Student: The target is a SPOR domain-containing protein from Acinetobacter. The site mixes exposed aromatic and aliphatic side chains with charged ones and with backbone groups open to hydrogen bonding. How does an antibody Fv cover the greasy parts without stranding the polar ones?

The target sequence is: EKRQAEADKKAAEAKRQAEAEKKAEAEKARELLENGDKKWMVQVALAANQANADAVVSKLRAKGYKVTTSPTSKGIRIMVGPAKDRDTADAARKKITSDSSLNMKSAWVIDWVPLDQR

The starting Fv is: VH: EVQLVQSGAEVKKPGESLKISCKGSGYTFTRYPIGWVRQMPGKGLEWMGMIIPRSGSAYYSEKFKVQVTISADKSISTAYLQWSSLKASDTAMYYCARLDIDRFGAMDYWGQGTLVTVSS VL: DIVMTQTPLSLSVTPGQPASISCRSSQSSLQSLILIIVHWYLQKPGQSPQLLIYEIDKRYSGVPDRFSGSGSGTDFTLKISRVEAEDVGVYYCMQGEGSLITFGQGTKVEIK

This is the structural model for those sequences.
């Protein structure tokens, strides 16, 4: 019983530590998005789940696009890029929005800091 | 404090040009798109389009893409909505608002509105 | 384009009573793979619109907890648990993920 109570206390502390680390990581990601080096990306979709994201990514990669995904609290943001400059990103956007097989009419060029950047 | 301050009310005649402005302050202007929203007298809100100030790219709703030009001058933190030839049907209140990409396009700050009256 | 349809278009509420406003997106091919995110705005008489609920269910800073949002897929709801006089105005839903942005027609809320 005393050993179980100490194990429960350790588990509770580990859970609090994990939650604090998750919160700190989220704050660091927010600071990177606000202050980091932004890249030219074409946002093409927000997928509801990983299976939908995989389907969209597969369609884009089959057409030769470089695809970056970024998880969010509501879904998975799917972006093409990074592009070397704005004109290259806009050319990609025009190609994507005009491709009826993709059906990604809401695509737009944004400047974004990929979360994998350090 | 974040603010979007729009240019003053306009009274114009059909066929005249017009450029109205939306100046952002209290934040990094180039980090947020600026959208334009029309509200005709007694009607609801209509999305017109937006500008991404860092890129200079503008995106328009289908209804407005040949009727207006949306632009920005990032050196003075200002977005613009302009007509080359106004019509009486352009009489409306025009709002600017900033969009937060990280909040999926939520418009968290709005300008006070610019009333445009077009009459002969 | 996605069409956002609000119901009802007008609502007359006794003070202290609840109100519920529905917002439905048109069904397009975007829904098979694509998540729709809805935000809610209030335009009080004579004022600019103001953000109430963002990302379907998150209250914006300073918004009282009597306001709540919910929904998924194509169906979204704004609820006011107890309507107060200061809640009078026109409520708009909006979908805003990407370059194609659409407002609902608005729901006018009045006190009777």
């Amino acid at each position: 019983e005393k050993r179980q109570a100490e194990a429960d206390k350790k588990a509770a502390e580990a859970k609090r530590q994990a939650e604090a680390e998750k919160k700190a990581e989220a704050e660091k990601a927010r600071e990177l998005l606000e202050n980091g080096d932004k890249k030219w990306m074409v946002q093409v979709a927000l997928a509801a789940n990983q299976a939908n994201a995989d389907a969209v990514v597969s369609k884009l990669r089959a057409k030769g696009y470089k695809v970056t995904t970024s998880p969010t609290s509501k879904g998975i943001r799917i972006m093409v890029g990074p592009a070397k400059d704005r004109d290259t990103a806009d050319a990609a956007r025009k190609k994507i929005t005009s491709d009826s097989s993709l059906n990604m009419k809401s695509a737009w060029v944004i400047d974004w800091v990929p979360l994998d950047q350090r | 404090e974040v603010q979007l301050v729009q240019s003053g009310a306009e009274v114009k005649k059909p066929g005249e040009s017009l450029k109205i402005s939306c100046k952002g302050s209290g934040y990094t202007f180039t980090r947020y798109p600026i959208g334009w929203v029309r509200q005709m007298p007694g009607k609801g809100l209509e999305w017109m389009g937006m500008i991404i100030p860092r890129s200079g790219s503008a995106y328009y709703s289908e209804k407005f893409k040949v009727q207006v030009t949306i632009s920005a001058d990032k050196s003075i933190s200002t977005a613009y909505l302009q007509w080359s030839s106004l019509k009486a049907s352009d009489t409306a209140m025009y709002y600017c608002a900033r969009l937060d990409i990280d909040r999926f396009g939520a418009m968290d700050y709005w300008g006070q509105g610019t009333l445009v009256t077009v009459s002969s | 384009d996605i069409v956002m349809t609000q119901t009802p278009l007008s609502l007359s509420v006794t003070p202290g009573q609840p109100a519920s406003i529905s917002c439905r997106s048109s069904q397009s091919s975007l829904q098979s793979l694509i998540l729709i995110i809805v935000h809610w705005y209030l335009q009080k008489p004579g004022q600019s619109p103001q953000l109430l609920i963002y990302e379907i269910d998150k209250r914006y800073s300073g918004v009282p907890d009597r306001f709540s949002g919910s929904g998924s897929g194509t169906d979204f709801t704004l609820k006011i648990s107890r309507v107060e006089a200061e809640d009078v105005g026109v409520y708009y839903c909006m979908q805003g993920e990407g370059s194609l942005i659409t407002f609902g027609q608005g729901t006018k809320v009045e006190i009777k």

Tutor: Every structure and binding effect we discuss is a computational prediction, not a measurement. Numbering runs sequentially along each chain, without an antibody scheme. Binder residues are marked heavy or light, and the others are the target's.

At the start, the heavy chain gathers around target Trp108, while light CDR-L1 lies over target Leu46 and Lys74. Each trial modifies the best design so far, called the reference, and is compared with it.

Student: What does light p.Leu30Ile + p.Asp57Thr do?

Tutor: It is predicted to be neutral, so the reference stays. Light Ile30 reaches target Asn103, where leucine has no steady contact, but light Thr57 gives up the aspartate's salt bridge to Lys74. The effects may cancel, or both may be small.

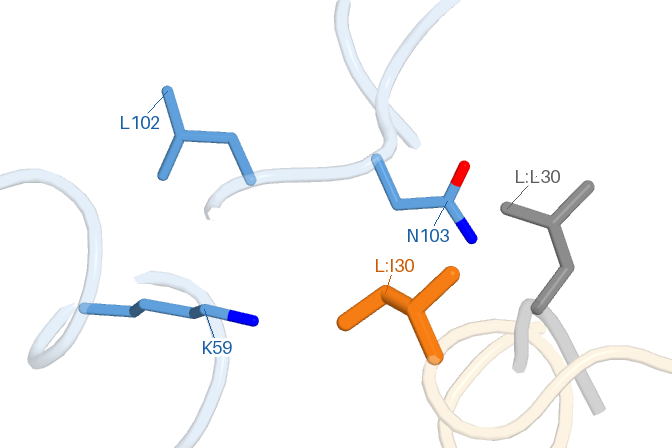
Light p.Leu30Ile near target Lys59, Leu102 and Asn103, with the old binder laid onto the new pose, the old side chain gray, the new one orange and target residues blue. In every panel, a dashed line is a polar contact in that particular model; some don't hold up in repeat predictions, and the text doesn't count them.

Student: And heavy p.Gly56Thr, in CDR-H2?

Tutor: Computed binding is about level, and glycine stays. Threonine hydrogen bonds to target Arg86, which glycine only grazes. Such a bond may offer little over the bonds both groups make with water.

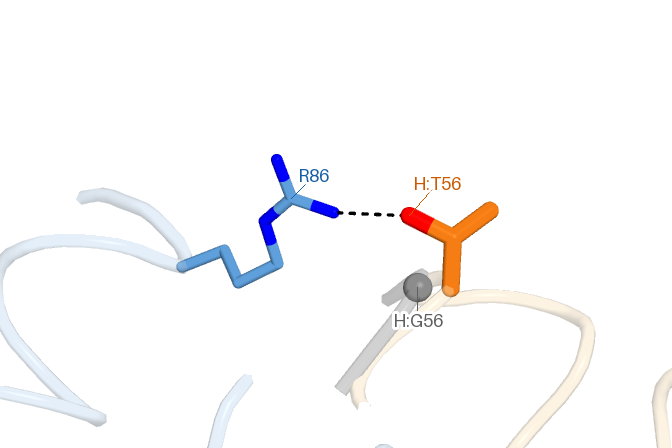
Heavy p.Gly56Thr beside target Arg86.

Student: What about heavy p.Phe104Leu + light p.Glu97Gln?

Tutor: Computed binding goes up, and this becomes the reference. In CDR-H3, heavy Leu104 keeps the phenylalanine's contacts with target Thr72 and Lys74, though not Leu46. In CDR-L3, light Gln97 loses the glutamate's salt bridge to Arg77 and its Leu46 contact, and makes hydrogen bonds involving backbone with Gln43 and Trp108. Light Glu55 also switches its hydrogen bond from Lys74 to Ser73. The loops may settle more comfortably, but neither substitution can take the credit alone.

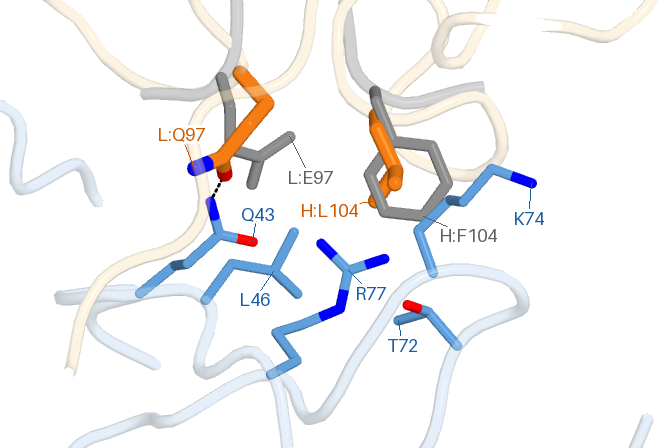
Heavy p.Phe104Leu + light p.Glu97Gln among target Gln43, Leu46, Thr72, Lys74 and Arg77.

Student: How does heavy p.Ser55Ile + p.Tyr59Ile fare?

Tutor: It scores far below the reference. Heavy Tyr59 rests against target Arg93 and Trp108 and hydrogen bonds to the Val109 backbone, and isoleucine does none of this. Heavy Ile55 keeps the serine's contact with Trp40 but loses Arg86. The missing tyrosine looks like the larger cost, although the pair cannot prove it.

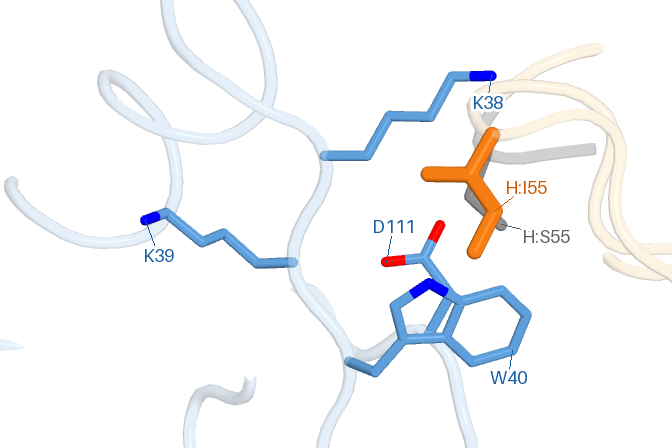
Heavy p.Ser55Ile near target Lys38, Lys39, Trp40 and Asp111, with the old binder laid onto the new pose.

Student: And heavy p.Tyr59Asn + light p.Ser99Ala?

Tutor: That is predicted to be deleterious. Heavy Asn59 hardly reaches target Arg93 and Trp108, while light Ala99 loses the serine's hydrogen bonds to the backbone of Ser106 and Ala107. Both chains loosen their hold on the same stretch, so either could be responsible.

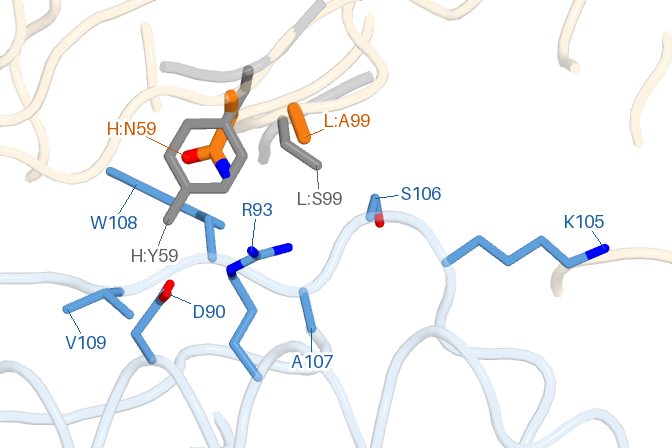
Heavy p.Tyr59Asn + light p.Ser99Ala near target Arg93, Ser106, Ala107, Trp108 and Val109.

Student: What happens with heavy p.Pro33Leu + light p.Gln97Leu?

Tutor: Computed binding goes down. Heavy Leu33 touches target Trp108 as proline does, but heavy Ile52 loses its contact with that ring. Light Leu97 lies against Gln43 and Leu46 without the glutamine's hydrogen bonds, and neighbouring bonds to Ser106 go too. Nonpolar contact may be a poor exchange for that polar network.

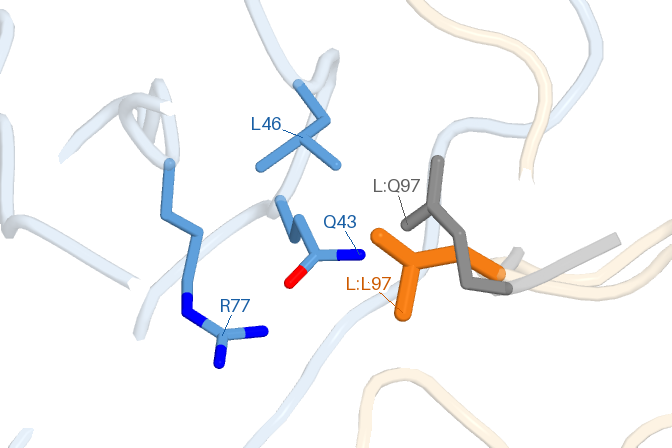
Light p.Gln97Leu with target Gln43, Leu46 and Arg77.

Student: What of heavy p.Tyr59Trp + light p.Leu33Trp?

Tutor: The pair is predicted to bind worse. Light Trp33 gains contacts with target Ala45 and Met104 and a backbone bond with Ala48. Heavy Trp59 still meets Arg93, but lacks the tyrosine's bond to Val109 and its contact with Trp108, which heavy Pro33 and heavy Ile52 also lose. The disruption around Trp108 plausibly outweighs the gains.

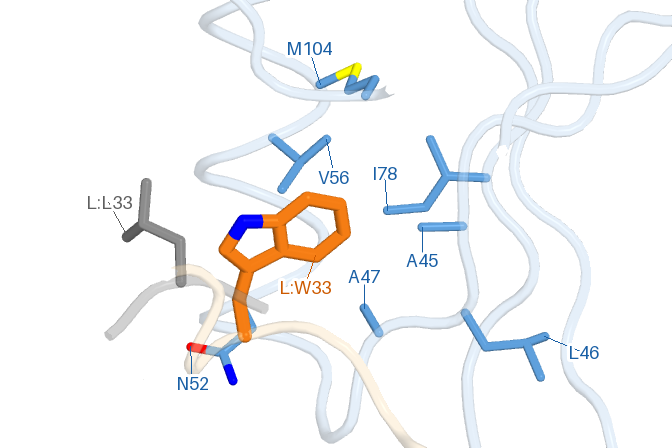
Light p.Leu33Trp among target Ala45, Asn52, Val56 and Met104.

Student: And light p.Ser32Gly + p.Leu35Asp, in CDR-L1?

Tutor: Computed binding goes down sharply. Light Asp35 keeps the backbone bond with target Leu46 but loses the leucine's packing against Leu46 and Lys74. Light Gly32 drops the serine's bond to Asn52. A carboxylate beside a nonpolar patch is probably costly to strip of water, even near a lysine, and glycine may also slacken the loop.

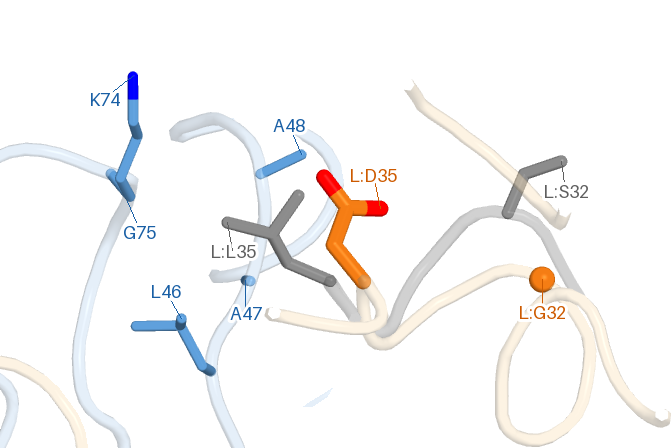
Light p.Ser32Gly + p.Leu35Asp with target Leu46, Ala48 and Lys74.

Student: What does light p.Glu55Tyr do on its own?

Tutor: It is predicted to be strongly deleterious. Tyrosine still lies against target Lys74, but the glutamate's hydrogen bond to Ser73 disappears, and heavy Leu104 comes away from Thr72 and Lys74. This CDR-L2 position seems to suit a hydrogen-bond acceptor with a negative charge near the lysine, and the ring may also disturb CDR-H3.

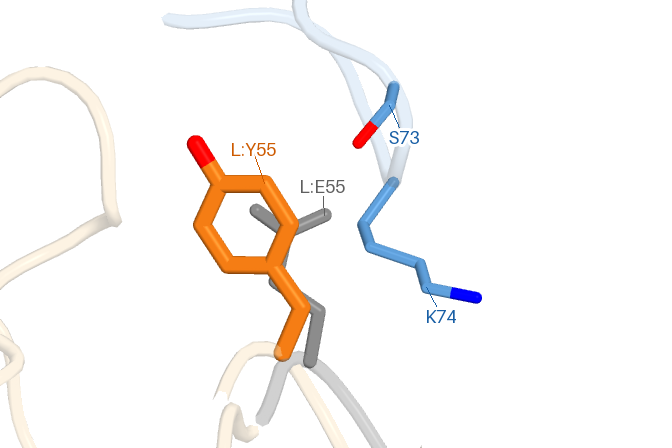
Light p.Glu55Tyr beside target Ser73 and Lys74.

Student: And heavy p.Ser57Ile?

Tutor: It scores above the reference and replaces it. Serine has no lasting contact here, whereas isoleucine fits against target Arg86, Asp90 and Val109. Charged residues have hydrocarbon stems, and these, together with the valine, probably offer a ledge for a branched nonpolar side chain. With no other substitution present, the gain belongs to this one.

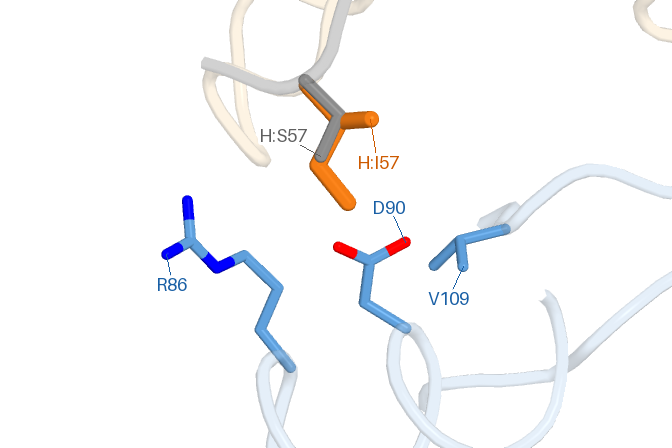
Heavy p.Ser57Ile with target Arg86, Asp90 and Val109.

Student: From there, what about heavy p.Gly56Leu + p.Ile57Val?

Tutor: It is predicted to bind worse, so isoleucine stays. Heavy Val57, one carbon smaller, keeps target Arg86 but no longer reaches Asp90 or Val109. Heavy Leu56 only brushes Arg86, as glycine does. Lost reach is the likelier cause, though a cost from leucine is not excluded.

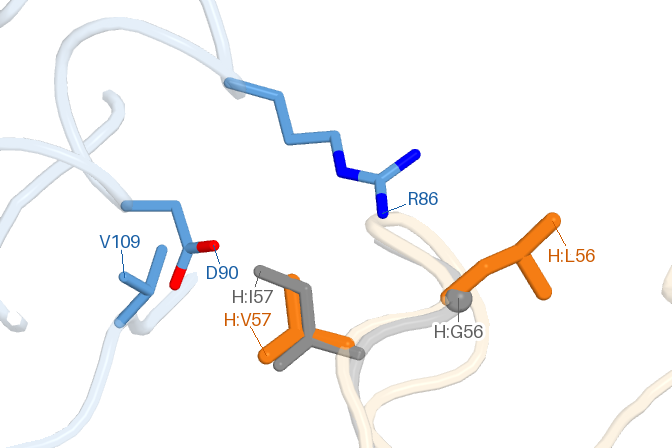
Heavy p.Gly56Leu + p.Ile57Val near target Arg86, Asp90 and Val109.

Student: How does heavy p.Thr28Val + p.Tyr59Ser compare?

Tutor: It scores far below the reference. Heavy Val28 makes fuller contact with target Glu34 than threonine does, but heavy Ser59 loses the tyrosine's hold on Arg93, Trp108 and Val109. Hydrogen bonds from light Gln97 to Gln43 and from light Ser99 to Ser106 also go, suggesting that the disturbance spreads across both chains.

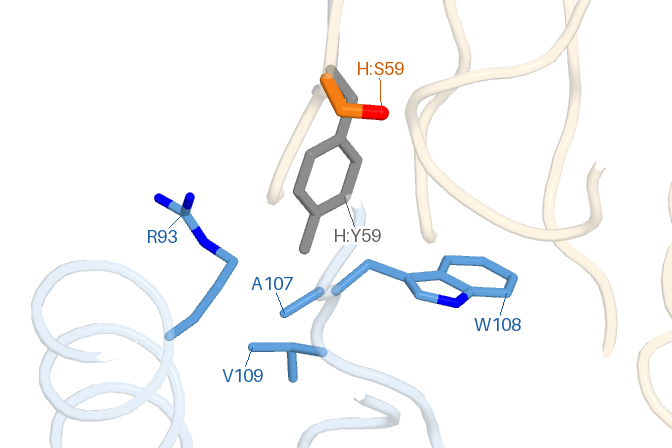
Heavy p.Tyr59Ser with target Arg93, Ala107, Trp108 and Val109.

Student: And heavy p.Arg54Tyr?

Tutor: That is predicted to be neutral, and arginine is retained. Tyrosine covers target Trp40 and Asp111 as arginine does, without the salt bridge to Asp111. Covering this surface may matter more than pairing the charges.

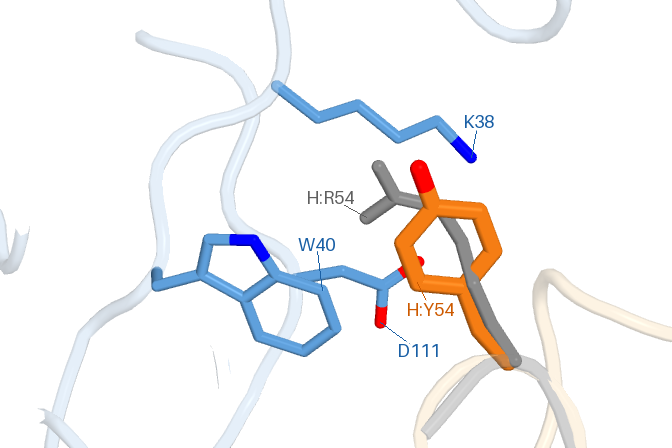
Heavy p.Arg54Tyr near target Lys38, Trp40 and Asp111.

Student: What comes of heavy p.Pro33Gly + p.Tyr59Phe?

Tutor: It is predicted to bind far worse. Heavy Phe59 keeps a ring against target Arg93 and Trp108 but has no hydroxyl for the Val109 backbone. Heavy Gly33 gives up the proline's contact with Trp108, and heavy Ile52 loses that contact too. The hydroxyl, the proline's packing and its stiffness could all contribute, and this trial cannot separate them.

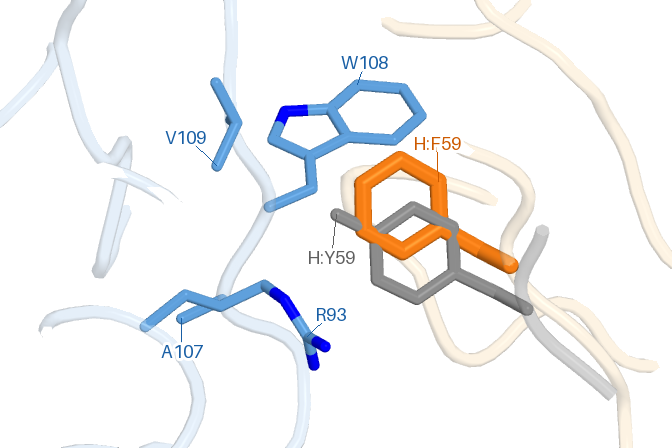
Heavy p.Tyr59Phe with target Arg93, Ala107, Trp108 and Val109.

Student: And light p.Leu33Ser?

Tutor: It scores about level with the reference, which stands. Serine keeps the contact with target Asn52 and loses the one with Val56, so the leucine's packing on that helix appears to contribute little.

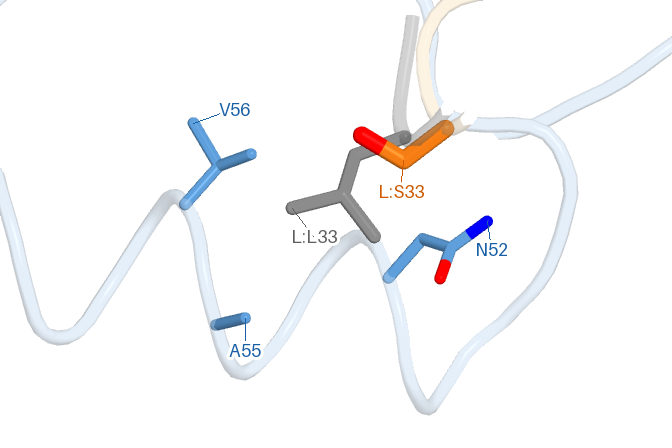
Light p.Leu33Ser beside target Asn52, Ala55 and Val56.

Student: What about heavy p.Ile52Gly + p.Gly105Leu?

Tutor: It is predicted to be beneficial and becomes the reference. Heavy Gly52 gives up the isoleucine's contact with target Trp108, while heavy Leu105 reaches that ring from CDR-H3, where glycine makes no steady contact. The indole may be better covered from this direction, enough to offset lost light-chain hydrogen bonds to Ala107 and Trp108. Neither substitution is seen alone, so the gain belongs to the pair.

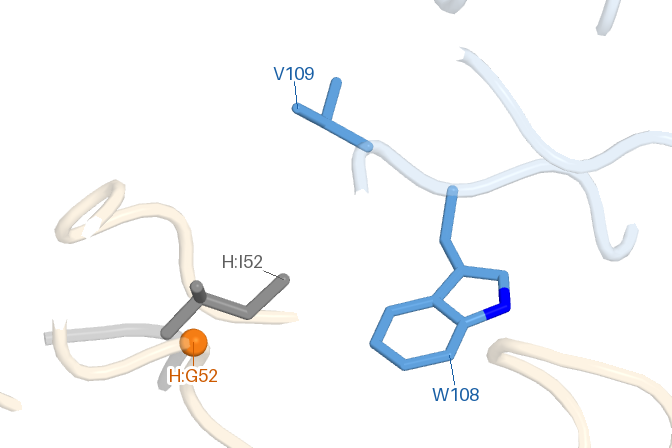
Heavy p.Ile52Gly near target Trp108 and Val109.

Student: And heavy p.Gly56Arg?

Tutor: Computed binding is essentially unchanged, so glycine stays. Arginine, like glycine, only skims target Arg86, and its added length and charge find no partner.

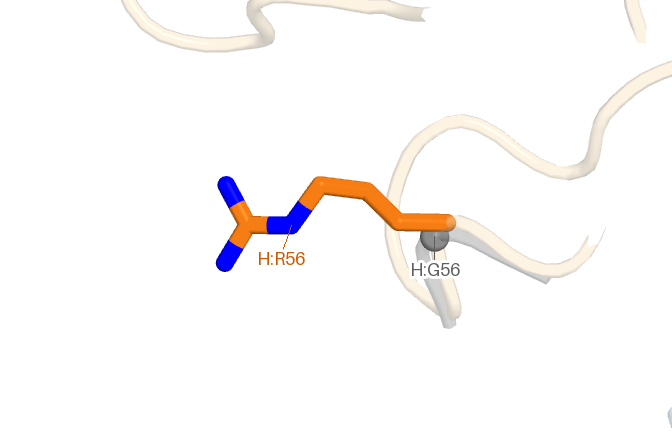
Heavy p.Gly56Arg, with no target residue close enough to be drawn.

Student: Which design is best overall?

Tutor: The one carrying heavy p.Ile52Gly + p.Ser57Ile + p.Phe104Leu + p.Gly105Leu and light p.Glu97Gln. It is predicted to bind far better than the start, and its interface is modelled with confidence.

Its sequence is: VH: EVQLVQSGAEVKKPGESLKISCKGSGYTFTRYPIGWVRQMPGKGLEWMGMIGPRSGIAYYSEKFKVQVTISADKSISTAYLQWSSLKASDTAMYYCARLDIDRLLAMDYWGQGTLVTVSS VL: DIVMTQTPLSLSVTPGQPASISCRSSQSSLQSLILIIVHWYLQKPGQSPQLLIYEIDKRYSGVPDRFSGSGSGTDFTLKISRVEAEDVGVYYCMQGQGSLITFGQGTKVEIK

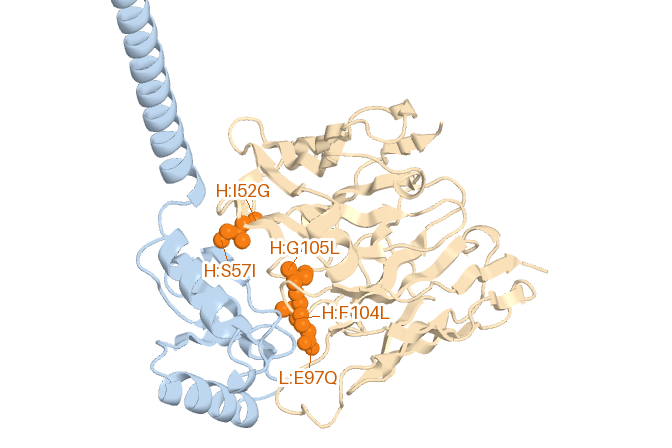
The whole final complex, with the target pale blue, the binder pale orange and the side chains that differ from the start as orange spheres.

Student: So what does this target want from a binder?

Tutor: The predictions favor nonpolar cover bordered by well-placed hydrogen bonds. Target Trp108 is surrounded by heavy Pro33, Met50, Tyr59, Ile101 and Leu105, and heavy Ile57 extends that cover to target Arg86, Asp90 and Val109. At heavy 59 they favor tyrosine, which supplies both a ring and a bond to the target backbone. Every replacement scores lower, though always alongside another substitution.

Around target Leu46 and Lys74, they favor leucine at light 35 and heavy 104. In CDR-L3 they favor polar residues, glutamine at light 97 and serine at light 99. Those preferences all come from paired substitutions, whereas light Glu55, bonded to target Ser73, is favored over tyrosine in a direct comparison.

The predictions argue against a charge at light 35, a bulky ring at light 55, a shorter side chain at heavy 57, and uncovering target Trp108 without a replacement contact. Heavy 54, heavy 56 and light 33 each tolerate the single substitutions tried, so an added hydrogen bond or a lost salt bridge need not move computed binding.